Designing a minibinder for a DUF995 domain

A tryptophan on a strand of the target was the landmark of this site, with a methionine on a helix nearby and polar loops around them. The target was a DUF995 domain-containing protein from Alphaproteobacteria, possibly just one domain of it, and the binder was a helical protein of 67 residues. All structures and binding effects were predicted by computation, without experimental measurement.

Target sequence: MSALRSFVLLLASATLLGGCWYSSSVSGGKDGTADMRKLDEAIAKTTPQQATAAMSNKTWRRVMGSGQAVHYSTSDGRDFLWIYGENRIFHGQWRVETGADAKGQTVTRLCFRYPADAINPLSNTPGAEWHCWSAGMVLHYVRERVDGDPLQLASRTQAPFPLDPRHQTLSQLQARIPR

Starting binder sequence: MSEKGKKLLEKFKEKLEEIKEKYKETGDKEKALEEAMKAFENFVERFGGYAQEAEEAFLETMREILD

Computed backbone of the complex, before any changes:
Amino acid sequence: MSALRSFVLLLASATLLGGCWYSSSVSGGKDGTADMRKLDEAIAKTTPQQATAAMSNKTWRRVMGSGQAVHYSTSDGRDFLWIYGENRIFHGQWRVETGADAKGQTVTRLCFRYPADAINPLSNTPGAEWHCWSAGMVLHYVRERVDGDPLQLASRTQAPFPLDPRHQTLSQLQARIPR
Amino acid sequence: MSEKGKKLLEKFKEKLEEIKEKYKETGDKEKALEEAMKAFENFVERFGGYAQEAEEAFLETMREILD
């Protein structure tokens, strides 16, 4: 299947709306209560072991609002970040920790930090500080996750190209990287 | 957190309070959840993806609306 066939499939998906429509139409606001209960449950239930497994040696794509980002997170706590709006691959760290939420209940958090000479792209704060989210929140916005580093983020200092405002799968991104 | 980030966070929290007040008046749970989620996503997109305090404020608001 050639690049021309991929282009035709994108047009067909846009015209049909069936593929994207059927896979994501429920999240369009009609089941907001159900979606929020799933999020609340995920935050409460996600264990440190589950958070670690979800990140270890995974390339994962997250979407929030109009922005997207792609991470490669290693088993030894390194994180390589390709984020919309940036031409640099950020080489940082990730870790799991536990803490209390505002009600004093134990919650698992996923924490990230990046080089001191950069503003942390996740928090608009100095890069050397750790910044944490509830692990269930992070996982809720993950759209795709695969084993390994198929985009070779760990070996890059520059993004291979600007991330598109319209979201692409990891396979689509990989196909756009020159050999 | 920068001074600009603090102002954006406070505006976000004010928006959440407006959404909760409208919900108390209308009873429209689905619209309130949709508005709160959109406000949170807009804040995160504009602020660069992180604010634990914003996450906590959002979750508190969502939990009030869910019940």
């Amino acid at each position: 299947m050639s690049a021309l066939r991929s282009f035709v499939l994108l047009l067909a998906s846009a015209t049909l709306l069936g593929g994207c429509w059927y896979s994501s139409s429920v999240s369009g606001g009609k089941d907001g209560t159900a979606d929020m209960r799933k999020l609340d449950e995920a935050i409460a239930k996600t264990t440190p072991q589950q958070a670690t497994a979800a990140m270890s040696n995974k390339t994962w794509r997250r979407v929030m609002g109009s922005g997207q980002a792609v991470h490669y997170s290693t088993s030894d706590g390194r994180d390589f970040l390709w984020i919309y709006g940036e031409n640099r691959i950020f080489h940082g760290q990730w870790r799991v920790e536990t803490g209390a939420d505002a009600k004093g209940q134990t919650v698992t958090r996923l924490c990230f930090r990046y080089p001191a000479d950069a503003i942390n792209p996740l928090s608009n704060t100095p890069g050397a500080e750790w910044h944490c989210w509830s692990a269930g929140m992070v996982l809720h916005y993950v759209r795709e996750r695969v084993d390994g580093d198929p985009l070779q983020l760990a070996s890059r200092t520059q993004a291979p190209f600007p991330l598109d405002p319209r979201h692409q799968t990891l396979s689509q991104l990989q196909a756009r990287i020159p050999r | 957190m920068s001074e600009k980030g603090k102002k954006l966070l406070e505006k976000f929290k004010e928006k959440l309070e407006e959404i909760k007040e409208k919900y108390k008046e209308t009873g429209d749970k689905e619209k309130a959840l949709e508005e709160a989620m959109k406000a949170f996503e807009n804040f995160v997109e504009r602020f660069g993806g992180y604010a634990q305090e914003a996450e906590e404020a959002f979750l508190e608001t969502m939990r009030e609306i869910l019940d």

Initially, binder V44 and Y50 lay against that tryptophan, W133, while binder F40, F58 and L59 surrounded the methionine, M137. Each step made several substitutions in the baseline, the best design so far. Substitutions always refer to the binder.

Step 1 introduced F40Y and L59G, and predicted affinity was far lower. F40 on helix 2 had touched target M137, and L59 on helix 3 had touched target I43 and M137. No reliable binding arrangement emerged, so any explanation is inference: adding a hydroxyl and deleting a side chain may have spoiled this hydrophobic cluster.

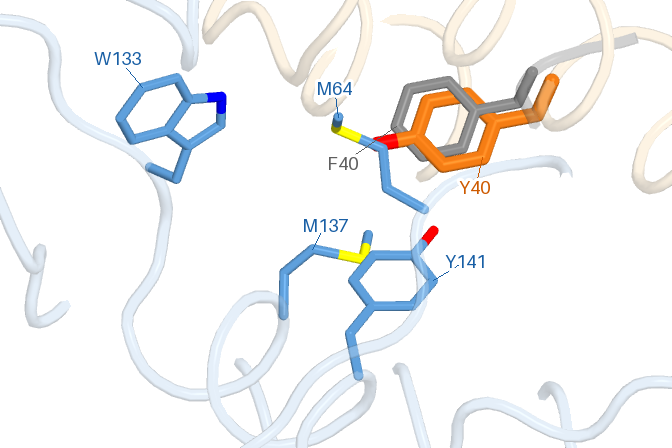
F40Y near target M64, W133, M137 and Y141, with the old side chain gray, the new one orange and target residues blue. Each close-up shows one of several predicted models, with close polar atoms joined by dashes; a bond that most other predictions lack is treated as absent in the text.

Step 2 combined S2N, F40N and F47Q, which were expected to hurt. Binder N2 gained a hydrogen bond to the backbone of target N124. However, N40 left target M137, and Q47 only grazed target S123 and N124, where the phenylalanine had rested. Small amides probably replaced the two rings poorly.

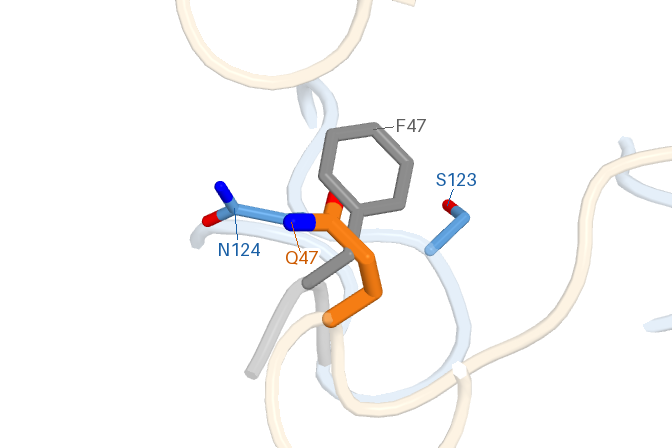
F47Q beside target S123 and N124.

With E30K, F47Y and Q52P in step 3, the modelled interface deteriorated sharply. Binder E30, on helix 2, had hydrogen-bonded to target G32 and T33, which lysine could hardly do in the same way. Proline might also have disturbed helix 3. With no dependable model of the complex, the cause remained open.

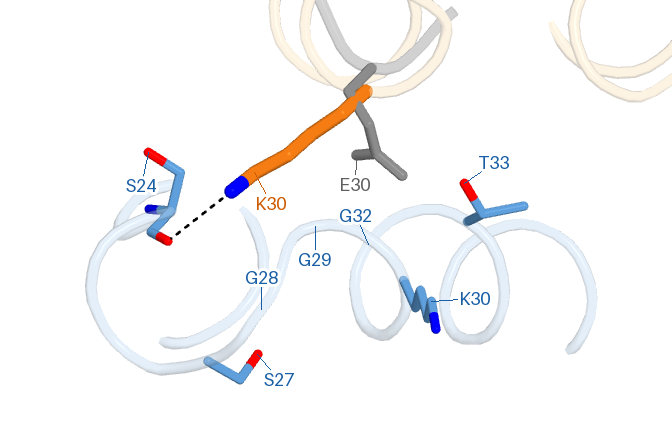
E30K near target K30, G32 and T33.

Step 4 paired E30T with Q52W, and predicted affinity fell. Binder W52 reached target R109 and W133, but T30 lost the glutamate's hydrogen bonds. The added packing may not have repaid the loss of a carboxylate beside the start of a target helix.

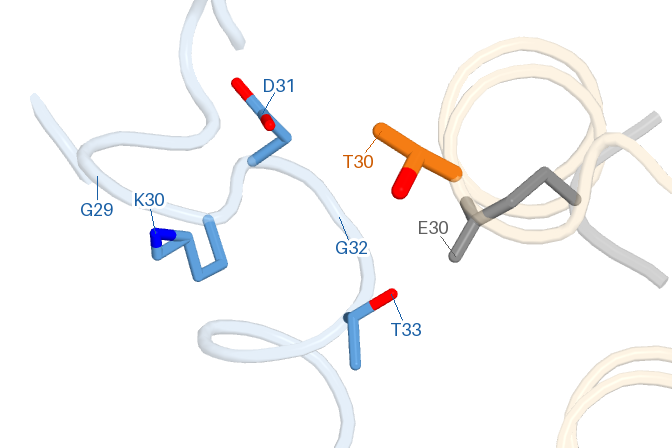
E30T beside target D31, G32 and T33.

In step 5, E34K, G49I, Y50P and M62S improved the modelled interface. In the loop between binder helices 2 and 3, I49 now lay against target H131 and W133, where glycine had offered no side chain. Binder P50 stayed on W133 but gave up a backbone hydrogen bond to target L122. Binder K34 met the oppositely charged target D31, and S62 still touched target M36. Fuller loop packing was one plausible reason, and all four substitutions entered the baseline.

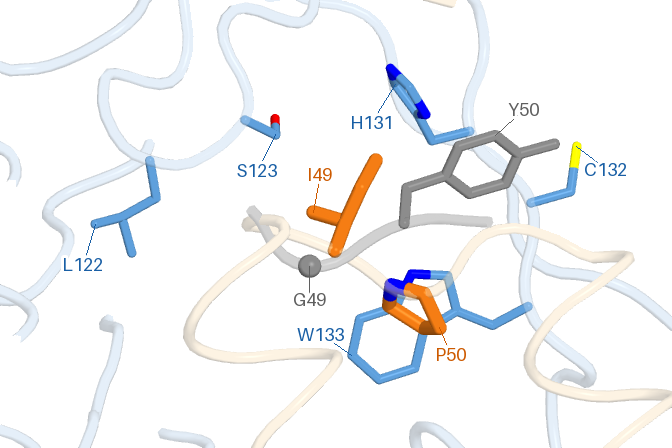
Y50P and G49I near target L122, H131 and W133.

Step 6 brought E30D and A51N, and predicted affinity rose. The shorter D30 kept a carboxylate hydrogen-bonded to target T33, although it approached the like-charged target D31. Binder N51, like the alanine, hardly reached target C132. Elsewhere, binder I49 gained target T125 and binder F58 gained target M36, so the benefit may have been indirect. Both substitutions were kept.

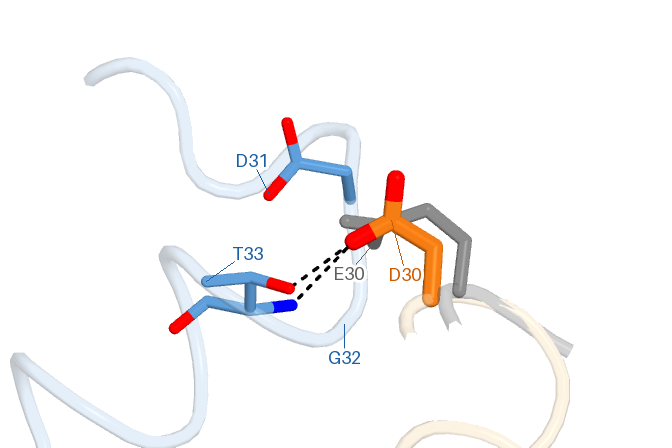
E30D beside target D31, G32 and T33.

Step 7 tried K15R, M37K and E45D, leaving predicted affinity about the same. Binder K37, on helix 2, turned simple contact with target D35 into a salt bridge and also touched target Y141. Binder D45 still hydrogen-bonded to the loop holding target S66, and position 15 stayed out of contact. Binder F58 lost target M36, perhaps offsetting the gain. The baseline stood.

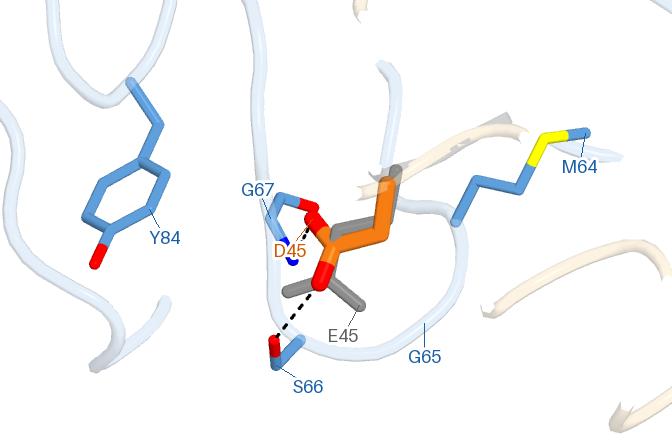
E45D beside target G65, S66 and G67.

Step 8 repeated M37K and E45D, now with R46K, and the modelled interface was comparable to the baseline. Binder K37 formed the same salt bridge plus a hydrogen bond to target H140, while position 46 remained marginal. Binder F58 again lost target M36. The extra polar contacts brought no evident net benefit, and nothing was retained.

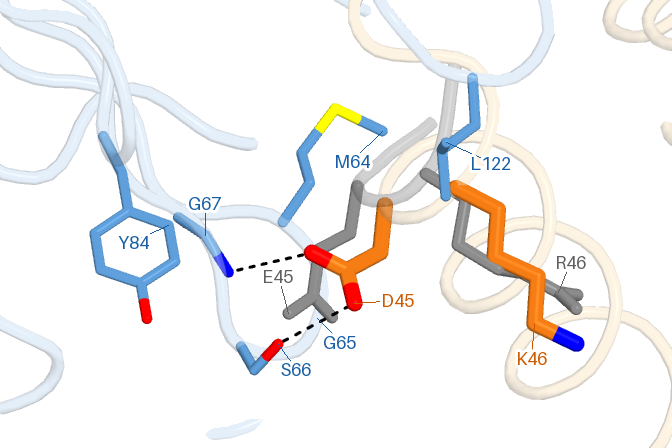
E45D and R46K near target S66, G67 and L122.

K34D and P50F, in step 9, were expected to make little difference. The ring of F50 spread across target R62, F112, W133 and V138, but D34 lost the lysine's contact with target D31 and its hydrogen bond to the backbone of target K30. These effects may have cancelled, and the baseline was unchanged.

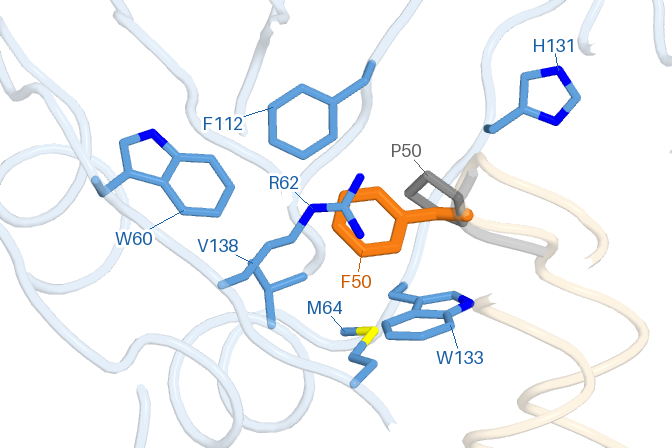
P50F among target R62, F112, W133 and V138.

Step 10 joined M37K, I49Y and Q52T, and predicted affinity was higher. Binder Y49 kept target T125 and H131, added Y114 and G127, and hydrogen-bonded to the backbone of target A118. Tyrosine suited this spot by offering both a broad ring and a polar tip. Binder T52 gained another hydrogen bond to the backbone of target C132, and K37 again paired with target D35. Since M37K had appeared in two neutral steps, the other substitutions were likelier contributors, though neither was isolated. All three were carried forward.

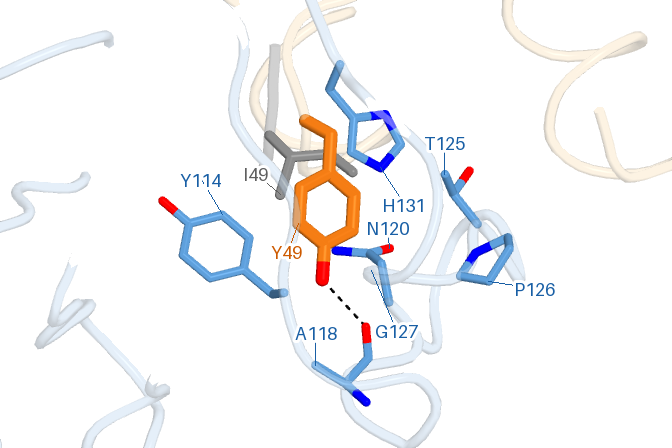
I49Y among target Y114, A118, T125, G127 and H131.

Step 11 made K4H, F47K and L66I, and the modelled interface deteriorated greatly. Binder K47 shifted toward target N120 and L122, losing the phenylalanine's packing on target T125 and its backbone hydrogen bond to S123. Binder H4, on helix 1, lost target N124, while binder I66 exchanged target T33 and R37 for M36. Both ends of the interface were disturbed.

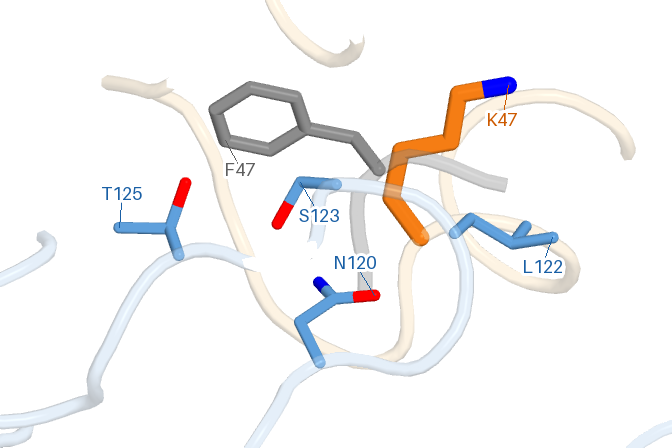
F47K near target N120, L122, S123 and T125.

In step 12, K37R, E41A, F47W and L66S were expected to hurt considerably. The arginine kept the salt bridge to target D35 but lost target H140 and Y141. Binder A41 could not hydrogen-bond to Y141, and the new serine was too short to replace the leucine's packing. Binder W47 preserved the earlier loop contacts, so the other losses offered the readier explanation.

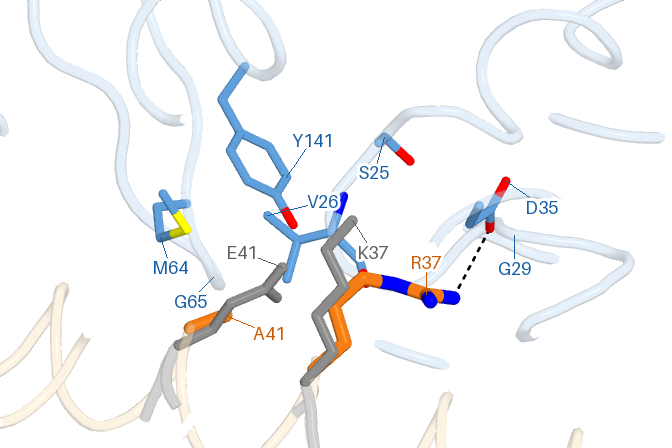
K37R and E41A near target D35, M64 and Y141.

Step 13 tested K4R and L66I, giving lower predicted affinity. Binder R4 hydrogen-bonded to the backbone of target P121 but lost N124, and I66 again abandoned target T33 and R37. The decline was smaller than in step 11, hinting that F47K had added to the damage there, although position 4 also differed.

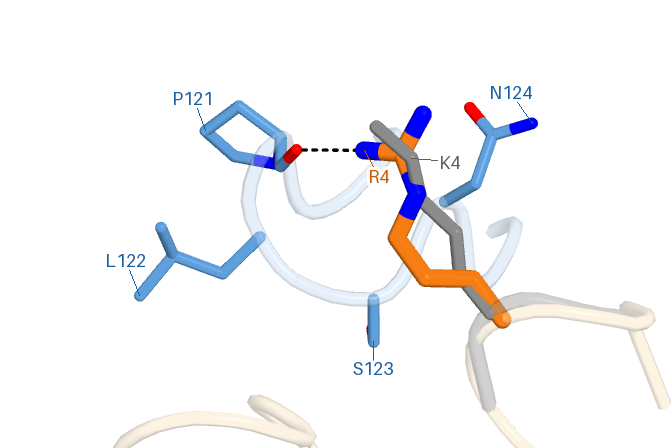
K4R beside target P121, S123 and N124.

After Y49G and T52P in step 14, the modelled interface deteriorated. Glycine surrendered the tyrosine's packing and its hydrogen bond to target A118. Proline, lacking a backbone NH and a hydroxyl, lost the hydrogen bonds to target C132. Binder S2 and G5 also let go of target S123.

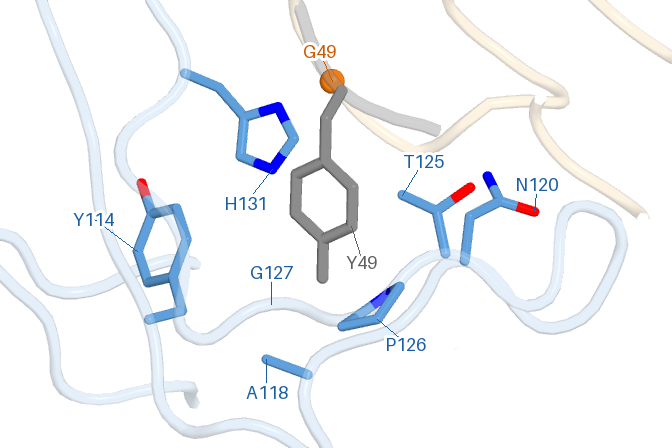
Y49G near target Y114, A118, T125 and H131.

Step 15 made K37Y and E55S, and predicted affinity dropped. Binder Y37 reached target M36 and L39 but could not form the salt bridge with D35. Binder S55, on helix 3, still touched target M137 but lost the glutamate's packing on W133 and hydrogen bonds to S134. Either loss could have mattered.

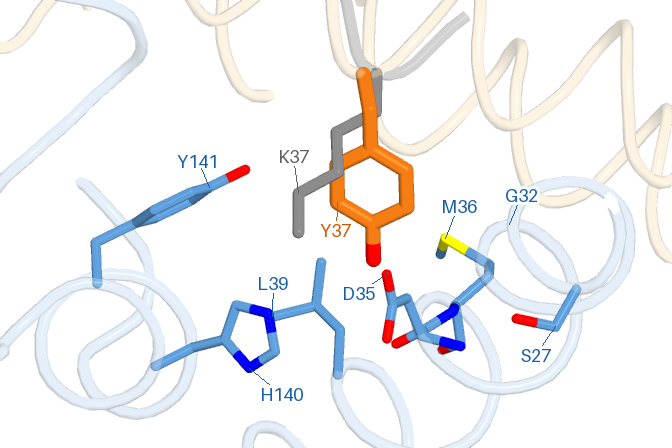
K37Y near target D35, M36, L39 and H140.

The best design was therefore that of step 10, with a confidently modelled interface and far higher predicted affinity than the start. It carried E30D, E34K, M37K, G49Y, Y50P, A51N, Q52T and M62S.

Final binder sequence: MSEKGKKLLEKFKEKLEEIKEKYKETGDKDKALKEAKKAFENFVERFGYPNTEAEEAFLETSREILD

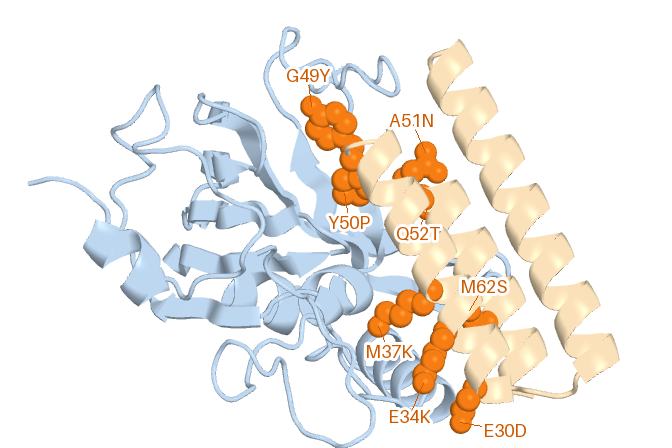
The final complex, with the target pale blue, the binder pale orange and side chains differing from the start as orange spheres.

Because substitutions came in groups, preferences at single positions remain tentative. The predictions favored hydrophobic binder residues F40, V44, F58 and L59 over target W133 and M137, with F47 against target T125 and L66 against target T33 and R37. They favored tyrosine at binder position 49 reaching toward target Y114 and A118, proline or possibly phenylalanine at 50, and threonine at 52 bonding to the backbone of target C132.

Around this core, the favored binder had aspartate at 30, lysines at 34 and 37 facing target D31 and D35, and glutamates at 41 and 55 bonding to target Y141 and S134. The changes to avoid, judging by the predictions, were removing the acid at 30, putting proline at 52, replacing K4, F47 or L66, and making the hydrophobic core smaller or more polar.